# A nanobody at the helical surface of a corrinoid adenosyltransferase

The starting design was a 114-residue nanobody seated against a mostly helical patch of corrinoid adenosyltransferase from Candidatus Shapirobacteria.

Target sequence: MITTKTGDNGWTGYGGKKVRKDNPIIEAIGILDELQAVLSIINYQLRITNFRKIIVDIQKIMSGKKTEVNLDVEIKRLEEKVKPVNKFIIFSNKKAIYLNWARTVTRRAERRAMALKDKKALEYLNRLSKFIYLKARETEEK

Starting nanobody: QVQLQESGGGLVQAGGSLRLSCAASGSTSNIKYMGWYRQAPGKQREFVAISWVKVTGYAGSVKGRFTISRDNAKNTVYLQMNSLEPEDTAVYYCNVKTGSGEYWGQGTQVTVSA

Predicted complex (target, then binder):
């Protein structure tokens, strides 16, 4: 006997617990997958910023593999071009807005990736959000 | 494309143990996670256990009784099920997430008699 509308009322029926939502590891991989998708849109469809190698690194993180891009180097380069500000920035340039969206998804991915217990992955995501912020600032100021 | 072969199901008395296996073959170079779900008659498929690299997670109803482990050389995930209860009766499904997609096994029946 079935007393619920399992499968008929959307993904995460009540009573039976969500098929996916009970485990933080699944959530972490899911948000990293979303981050990859956002970066892919920006890179391949909108052609705003070249994220190709970073997209590969996100895939490596999802599989527990070592990343390749040294984001500290990239951040330092951008910091020479983009001066610090002491105010909240509202991005209005179309390309900068998309980059800021990617930044916010990266920050959510960092929070959820804590479940993977991979300190290097967390450091990478932290640096990635800063890199994307600086790219958004660079784009806004041009 | 990934193919999954499950084994180890069967009939066991309450309090007994079973060990399920699921071997992944095909395009397995970038496995993200491997895990187990189960579905009892008339109920939704529910999460049981997951393994990402060496990090594991369990549904509350099986924690302490079930142990997930992996043999990465064989691309095989195991579920050691101890202290089985009649409520554990279900079809158990292997689940594998890779770079190319998410895959499900055909399922293996576990029946726990009182």
């Amino acid at each position: 006997m079935i007393t619920t509308k399992t499968g008929d009322n959307g993904w995460t029926g009540y009573g039976g617990k969500k098929v996916r939502k009970d485990n933080p590891i699944i959530e972490a991989i899911g948000i990293l997958d979303e981050l990859q998708a956002v970066l892919s849109i920006i890179n391949y469809q909108l052609r705003i910023t070249n994220f190709r190698k970073i997209i590969v690194d996100i895939q490596k993180i999802m599989s527990g593999k070592k990343t390749e891009v040294n984001l500290d180097v990239e951040i330092k380069r951008l910091e020479e071009k983009v001066k610090p500000v002491n105010k909240f920035i509202i991005f209005s340039n179309k390309k900068a807005i998309y980059l800021n969206w990617a930044r916010t998804v990266t920050r959510r991915a960092e929070r959820r990736a804590m479940a993977l217990k991979d300190k290097k992955a967390l450091e990478y995501l932290n640096r990635l959000s800063k890199f994307i912020y600086l790219k958004a600032r660079e784009t806004e100021e041009k | 494309q990934v193919q999954l072969q499950e084994s180890g199901g069967g009939l066991v008395q309450a309090g007994g143990s079973l060990r399920l296996s699921c071997a992944a073959s095909g395009s397995t170079s970038n496995i993200k996670y491997m895990g187990w779900y189960r579905q009892a008659p008339g109920k939704q498929r529910e999460f049981v256990a997951i393994s990402w690299v060496k990090v594991t997670g369990y549904a509350g109803s099986v924690k302490g009784r079930f142990t997930i482990s992996r043999d990465n050389a064989k691309n095989t995930v195991y579920l050691q099920m101890n202290s089985l209860e009649p409520e554990d009766t279900a079809v158990y499904y292997c689940n594998v997430k890779t770079g190319s997609g998410e895959y499900w096994g055909q399922g293996t029946q576990v029946t726990v008699s009182a």

All structures and effects on binding described here were computed, not measured in a laboratory. Numbering is sequential along each chain and follows no antibody scheme.

The binder's Lys32 and Tyr33 in CDR1, with Ile50, Trp52 and Val55 in CDR2, covered a hydrophobic surface formed by target Ile25, Ile26, Ile29, Met62 and Leu116. Around it, binder Asn30 hydrogen-bonded to target Lys65, framework Phe47 rested on target Asn23, and Lys97 in CDR3 formed a salt bridge with target Asp33.

## CDR2 and the edge of CDR1

The swap I50N put an amide in place of the binder isoleucine lying against target Ile25 and Ile26. In this variant, the predicted bond with the target was far weaker than in the parent sequence, meaning the best design so far. No reliable pose emerged, probably because asparagine is costly to desolvate between hydrocarbon side chains.

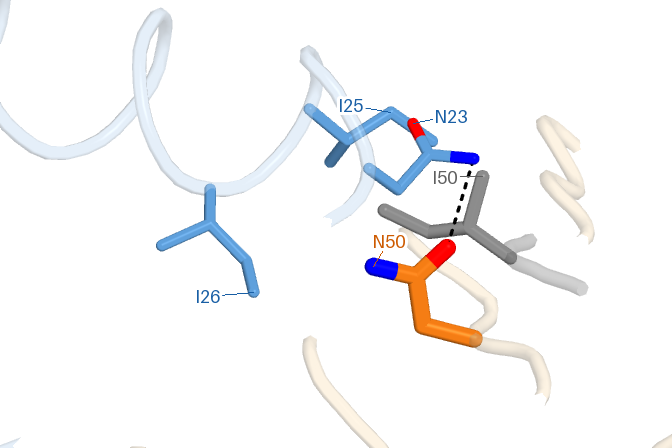
I50N beside target Asn23, Ile25 and Ile26, with the old side chain gray, the new one orange and target residues blue. In every panel, a dashed line is a polar contact in that particular model; the text goes by what most predictions agree on, which may be fewer bonds.

I31Y enlarged a CDR1 residue that only grazed target Ser63. The variant's modelled engagement faded sharply, leaving no dependable pose. So marginal a contact did not explain the loss, although tyrosine may have disturbed the loop's shape.

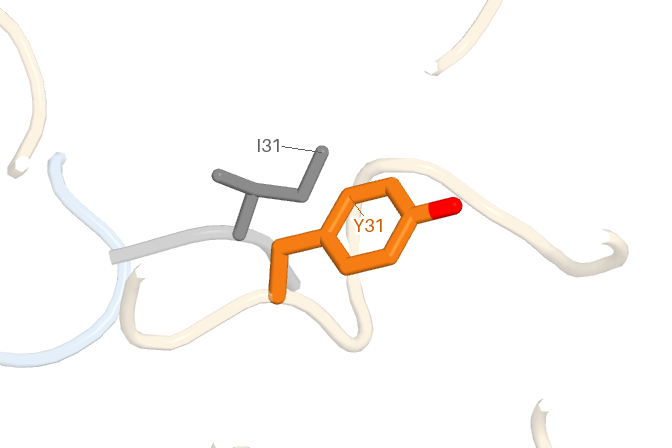
I31Y, with no target residue near enough to be drawn.

V55W placed an indole where the binder's valine met target Ile25 and Lys117. With V55W, the predicted hold loosened greatly, and the binder could not be placed with confidence. The site may have offered too little room for so large a ring.

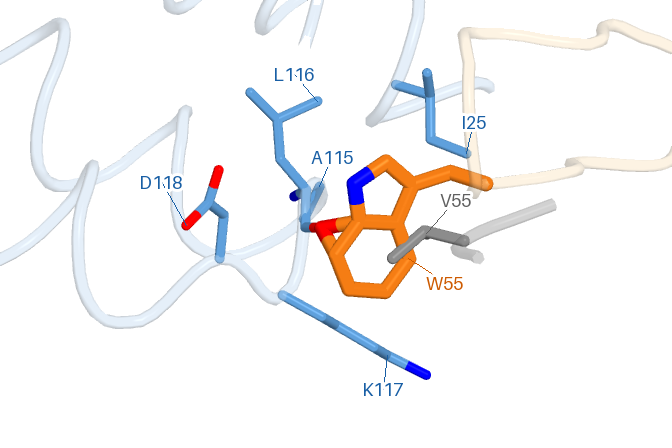
V55W near target Ile25, Leu116 and Lys117.

N30T/I50P/Y58F changed the binder's hydrogen-bond partner for target Lys65, its isoleucine on target Ile25 and Ile26, and a tyrosine that brushed target Asn23. Following these swaps, the target was expected to be bound far worse than by the parent sequence, still the starting design. No convincing pose formed. Proline could have distorted the CDR2 backbone, but its effect was not isolated.

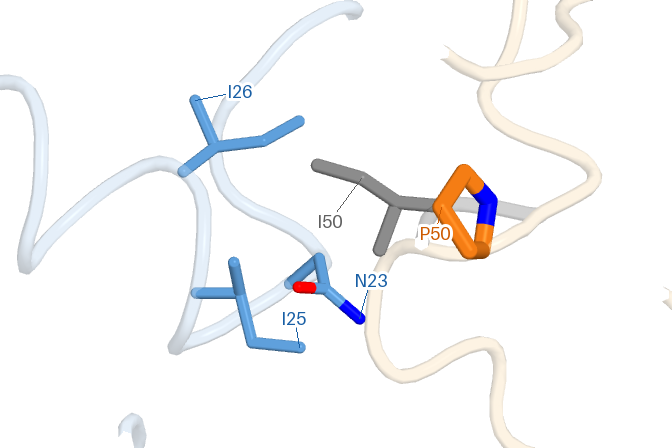
I50P, with the variant laid onto the earlier pose, beside target Asn23, Ile25 and Ile26.

## The surface around target Ile29 and Met62

K32Y replaced the CDR1 lysine lying across target Ile29 and Met62. In this variant, the computed bond with the target was stronger, and it became the parent sequence. Tyr32 kept both contacts and also reached target Ser63. An aromatic ring probably covered this largely nonpolar surface better than a flexible, charged chain.

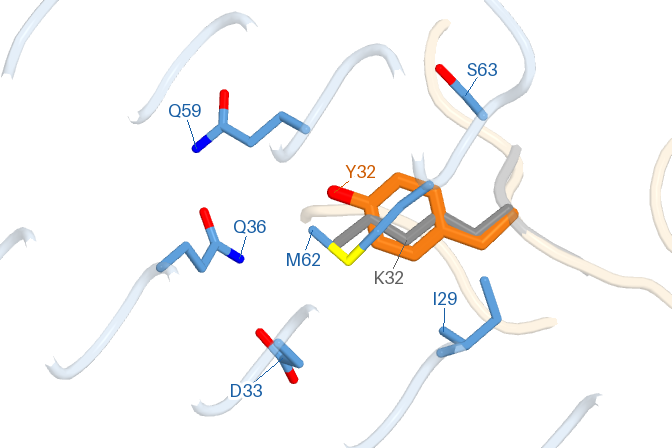
K32Y among target residues including Ile29, Met62 and Ser63.

Y32M/W52H/G57T altered that new tyrosine, the binder's Gly57, which skimmed target Asn23 and Ile25, and its Trp52. The tryptophan touched target Ile25, Ile29, Met62, Gly64 and Leu116 and hydrogen-bonded to the Met62 backbone. Predicted engagement remained about steady, and the parent sequence was kept.

In a shifted pose, Met32 still met target Ile29 and Met62, while His52 kept the backbone bond but packed against only Ile25 and Leu116. Thr57 hydrogen-bonded to target Asn23 and leaned on Ile25. The binder's Lys97 salt bridge was lost, as was a contact between its Phe47 and target Ile26. Gains at position 57 may have offset the losses.

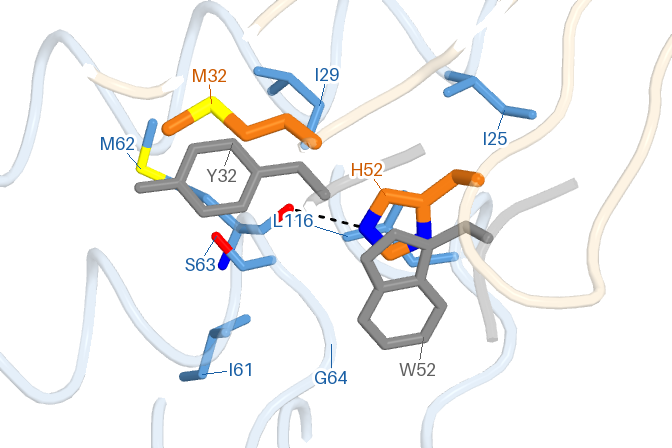
W52H and Y32M with target Ile25, Ile29, Met62 and Leu116.

Y32H/Y33K/W52Y exchanged three binder aromatics that all touched target Ile29, with Tyr33 also covering Ile26. With these swaps, the modelled hold loosened severely and no trustworthy pose remained. Smaller rings and a new charge plausibly suited the hydrophobic patch poorly, though no single swap could be blamed.

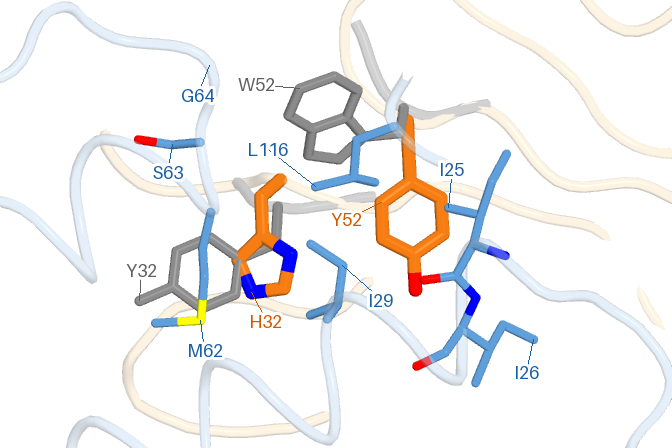
W52Y and Y32H, with the variant laid onto the earlier pose, near target Ile25, Ile29 and Met62.

Y33G removed the binder side chain resting on target Ile26 and Ile29. Following this swap, the target was predicted to be bound far worse than by the parent sequence, and the binder's placement became uncertain. Glycine presumably left both isoleucines uncovered and may have made CDR1 more flexible.

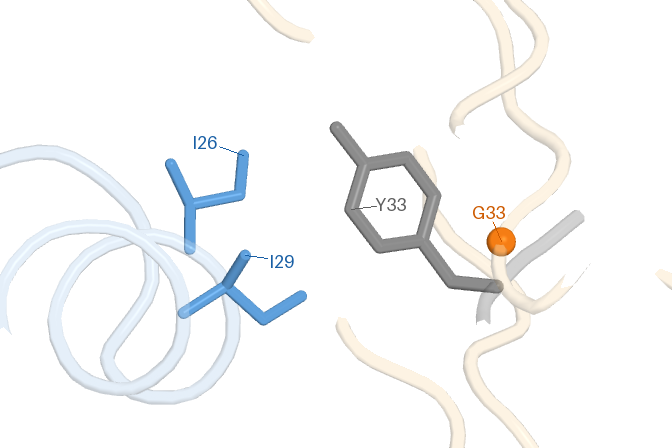
Y33G opposite target Ile26 and Ile29.

N30V/Y32E/V55R removed the binder amide bonded to target Lys65 and introduced two charges, one facing target Ile29, Met62 and Ser63, the other facing Ile25 and Lys117. In this variant, the computed bond was far weaker, with no credible pose. Glutamate against nonpolar residues and arginine beside a lysine were both possible causes.

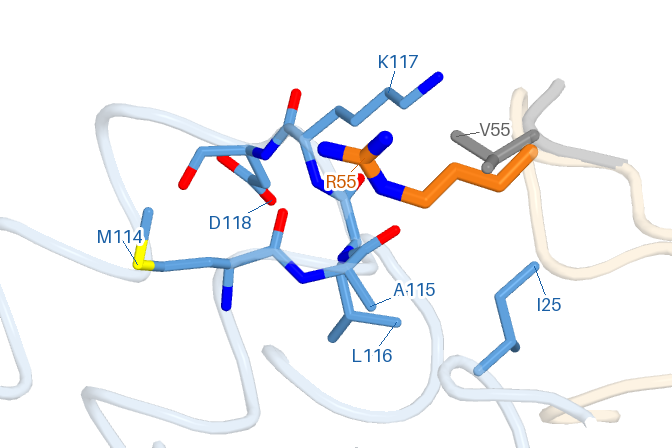
V55R, with the variant laid onto the earlier pose, near target Ile25, Leu116, Lys117 and Asp118.

I31S/Y32L/Y33F rewrote consecutive CDR1 residues, the first hardly reaching target Ser63 and the other two spanning Ile26, Ile29, Met62 and Ser63. The variant's predicted engagement faded steeply, and its pose was unresolved. Hydrophobicity at positions 32 and 33 may not have sufficed, but losing binder Ile31 could equally have been responsible.

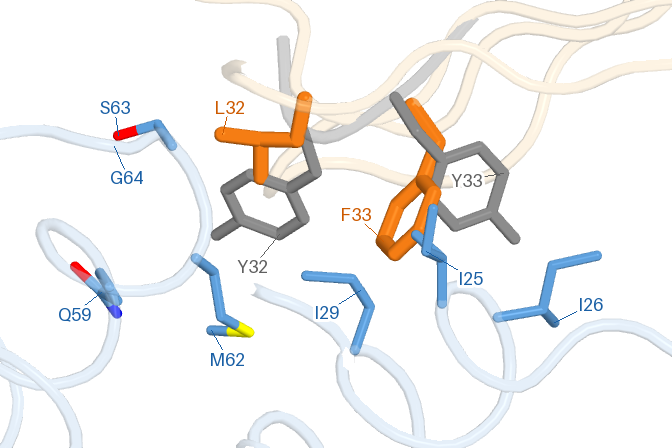
Y32L and Y33F, with the variant laid onto the earlier pose, near target Ile26, Ile29 and Met62.

Y32L/W52L/G57T put leucines in place of the two binder rings sharing target Ile29 and Met62, and threonine in place of the glycine near target Asn23. With these swaps, the modelled hold loosened greatly, and no pose was well defined. Since Thr57 had been tolerated alongside Met32 and His52, the leucines were the likelier cause. Unlike histidine, Leu52 had no side-chain donor for the target backbone.

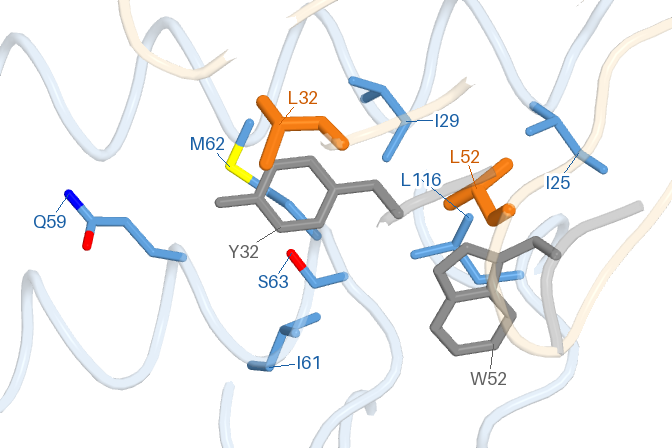
W52L and Y32L beside target Ile25, Ile29, Met62 and Leu116.

## The polar rim

V55T/G57D/K97R changed the binder's valine on target Ile25 and Lys117, its glycine near Asn23 and Ile25, and its lysine paired with Asp33. Following these swaps, the target was expected to be bound better, and the variant, which retained Tyr32, became the parent sequence.

The pose shifted, parting binder Phe47 from target Ile26. Thr55 preserved valine's contacts, added target Leu116 and hydrogen-bonded to its backbone. Asp57 hydrogen-bonded to target Asn23, and Arg97 maintained the salt bridge. Extra polar bonds at little cost in bulk offered a likely explanation, although the three contributions could not be separated.

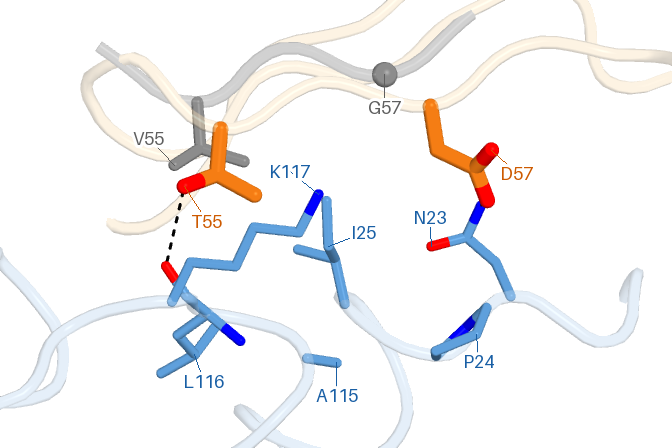
V55T and G57D with target Asn23, Ile25, Leu116 and Lys117.

## The isoleucine cluster

Y33I replaced the binder tyrosine that covered target Ile26 and Ile29 and now also hydrogen-bonded to Arg20. In this variant, the predicted bond with the target was weaker than in the parent sequence. Ile33 touched target Ile25, Ile26 and Ile29 but offered nothing to Arg20.

The binder moved, losing its salt bridge to target Asp33 and a backbone hydrogen bond between its Ser29 and target Lys65. Its Ile50 traded target Ile25 for Asn23, and its Arg97 met target Ile26. The new packing apparently could not repay the lost polar bonds.

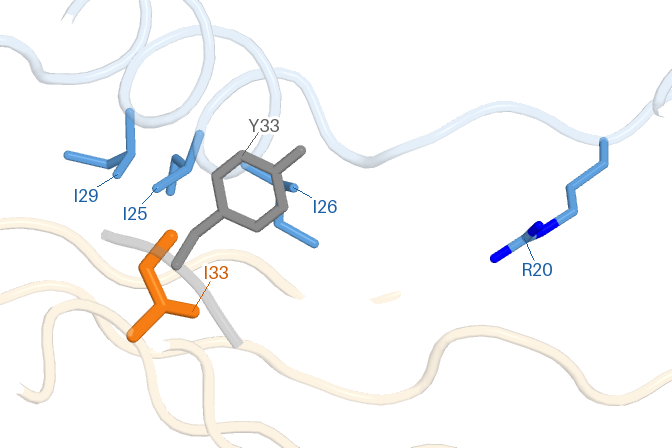
Y33I facing target Arg20, Ile25, Ile26 and Ile29.

W52Y/T55W/D57Y altered three CDR2 residues that hydrogen-bonded to target Met62, Leu116 and Asn23, respectively. The variant's computed engagement faded markedly. In a displaced pose, Tyr52 kept the Met62 backbone bond but covered less of the target, Trp55 touched only Lys117, and Tyr57 lay on Asn23 and Ile25 without a hydrogen bond. Binder Arg97 reached target Ile29, while binder Ser29 lost its bond. Bulk seemed a poor substitute for well-placed polar groups.

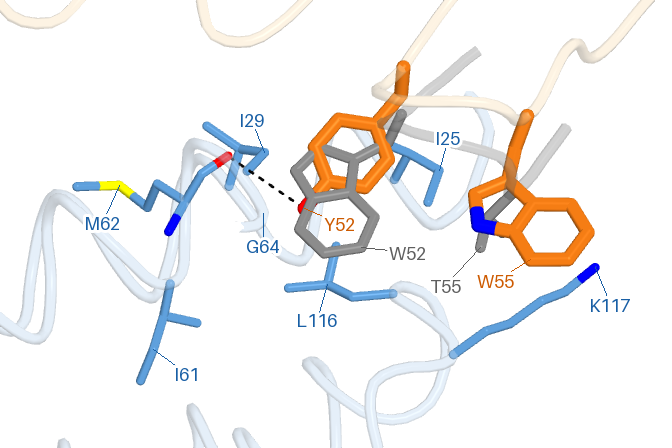
W52Y and T55W near target Ile25, Met62, Leu116 and Lys117.

I50T shortened the binder residue on target Ile25 and Ile26 and gave it a hydroxyl. With I50T, the predicted hold loosened drastically, and no reliable pose was found. Threonine retained isoleucine's branching, so this result, like I50N, suggested a need for nonpolar bulk.

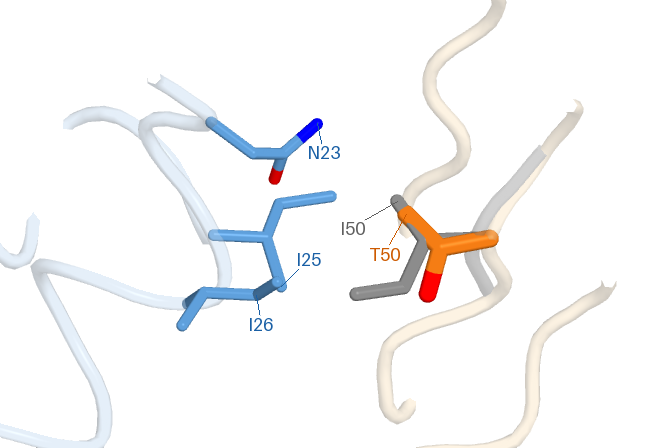
I50T, with the variant laid onto the earlier pose, beside target Asn23, Ile25 and Ile26.

W52Y alone replaced the binder indole that spanned target Ile25, Ile29, Met62, Gly64, Leu116 and Asp118 and bonded to the Met62 backbone. Following this swap, the target was predicted to be bound worse than by the parent sequence.

Tyr52 packed against only Ile25, Ile29 and Leu116, and its hydrogen bond moved to the backbone of target Ile61. As the pose shifted, binder Tyr37 met target Ile26, but Thr55 lost target Leu116 and Ser29 lost target Lys65. The smaller ring probably could not fill the site without moving its neighbours.

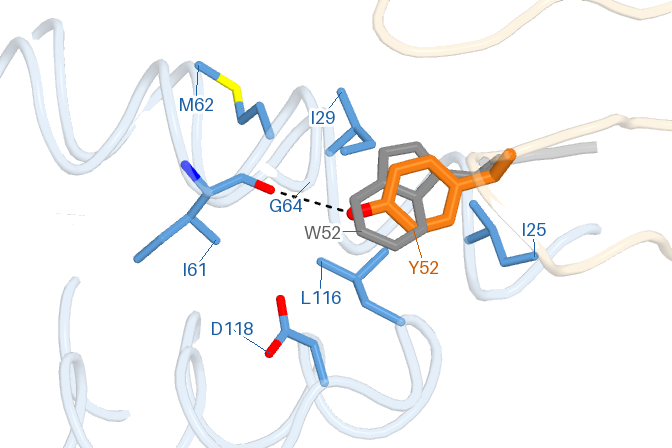
W52Y among target Ile25, Ile29, Ile61, Met62 and Leu116.

## The assembled interface

The best design carried K32Y/V55T/G57D/K97R and was predicted to bind far better than the starting nanobody. Its confidently modelled interface also included a salt bridge between binder Glu102 and target Arg20.

Final sequence: QVQLQESGGGLVQAGGSLRLSCAASGSTSNIYYMGWYRQAPGKQREFVAISWVKTTDYAGSVKGRFTISRDNAKNTVYLQMNSLEPEDTAVYYCNVRTGSGEYWGQGTQVTVSA

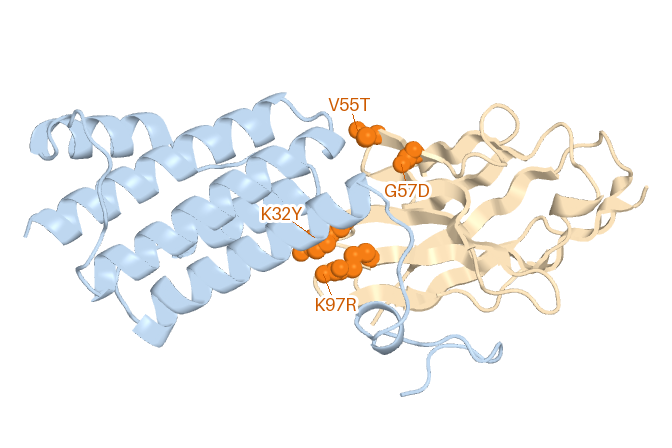
The final complex, with the target pale blue, the binder pale orange and side chains that differ from the start as orange spheres.

The predictions favored a hydrophobic, largely aromatic centre over target Ile25, Ile26, Ile29 and Met62. On the binder, this meant nonpolar isoleucine at 50, a broad tryptophan with a hydrogen-bond donor at 52, and tyrosines at 32 and 33, the latter also reaching target Arg20. At the rim they favored, as a set, Thr55 for the target's Leu116 backbone, Asp57 for Asn23 and Arg97 for Asp33.

They disfavored polar residues at binder position 50, loss of the ring at 33, tyrosine at 31 or 52, and bulky side chains at 55. Glutamate at 32 and lysine at 33 also looked best avoided, although both were seen only alongside other swaps.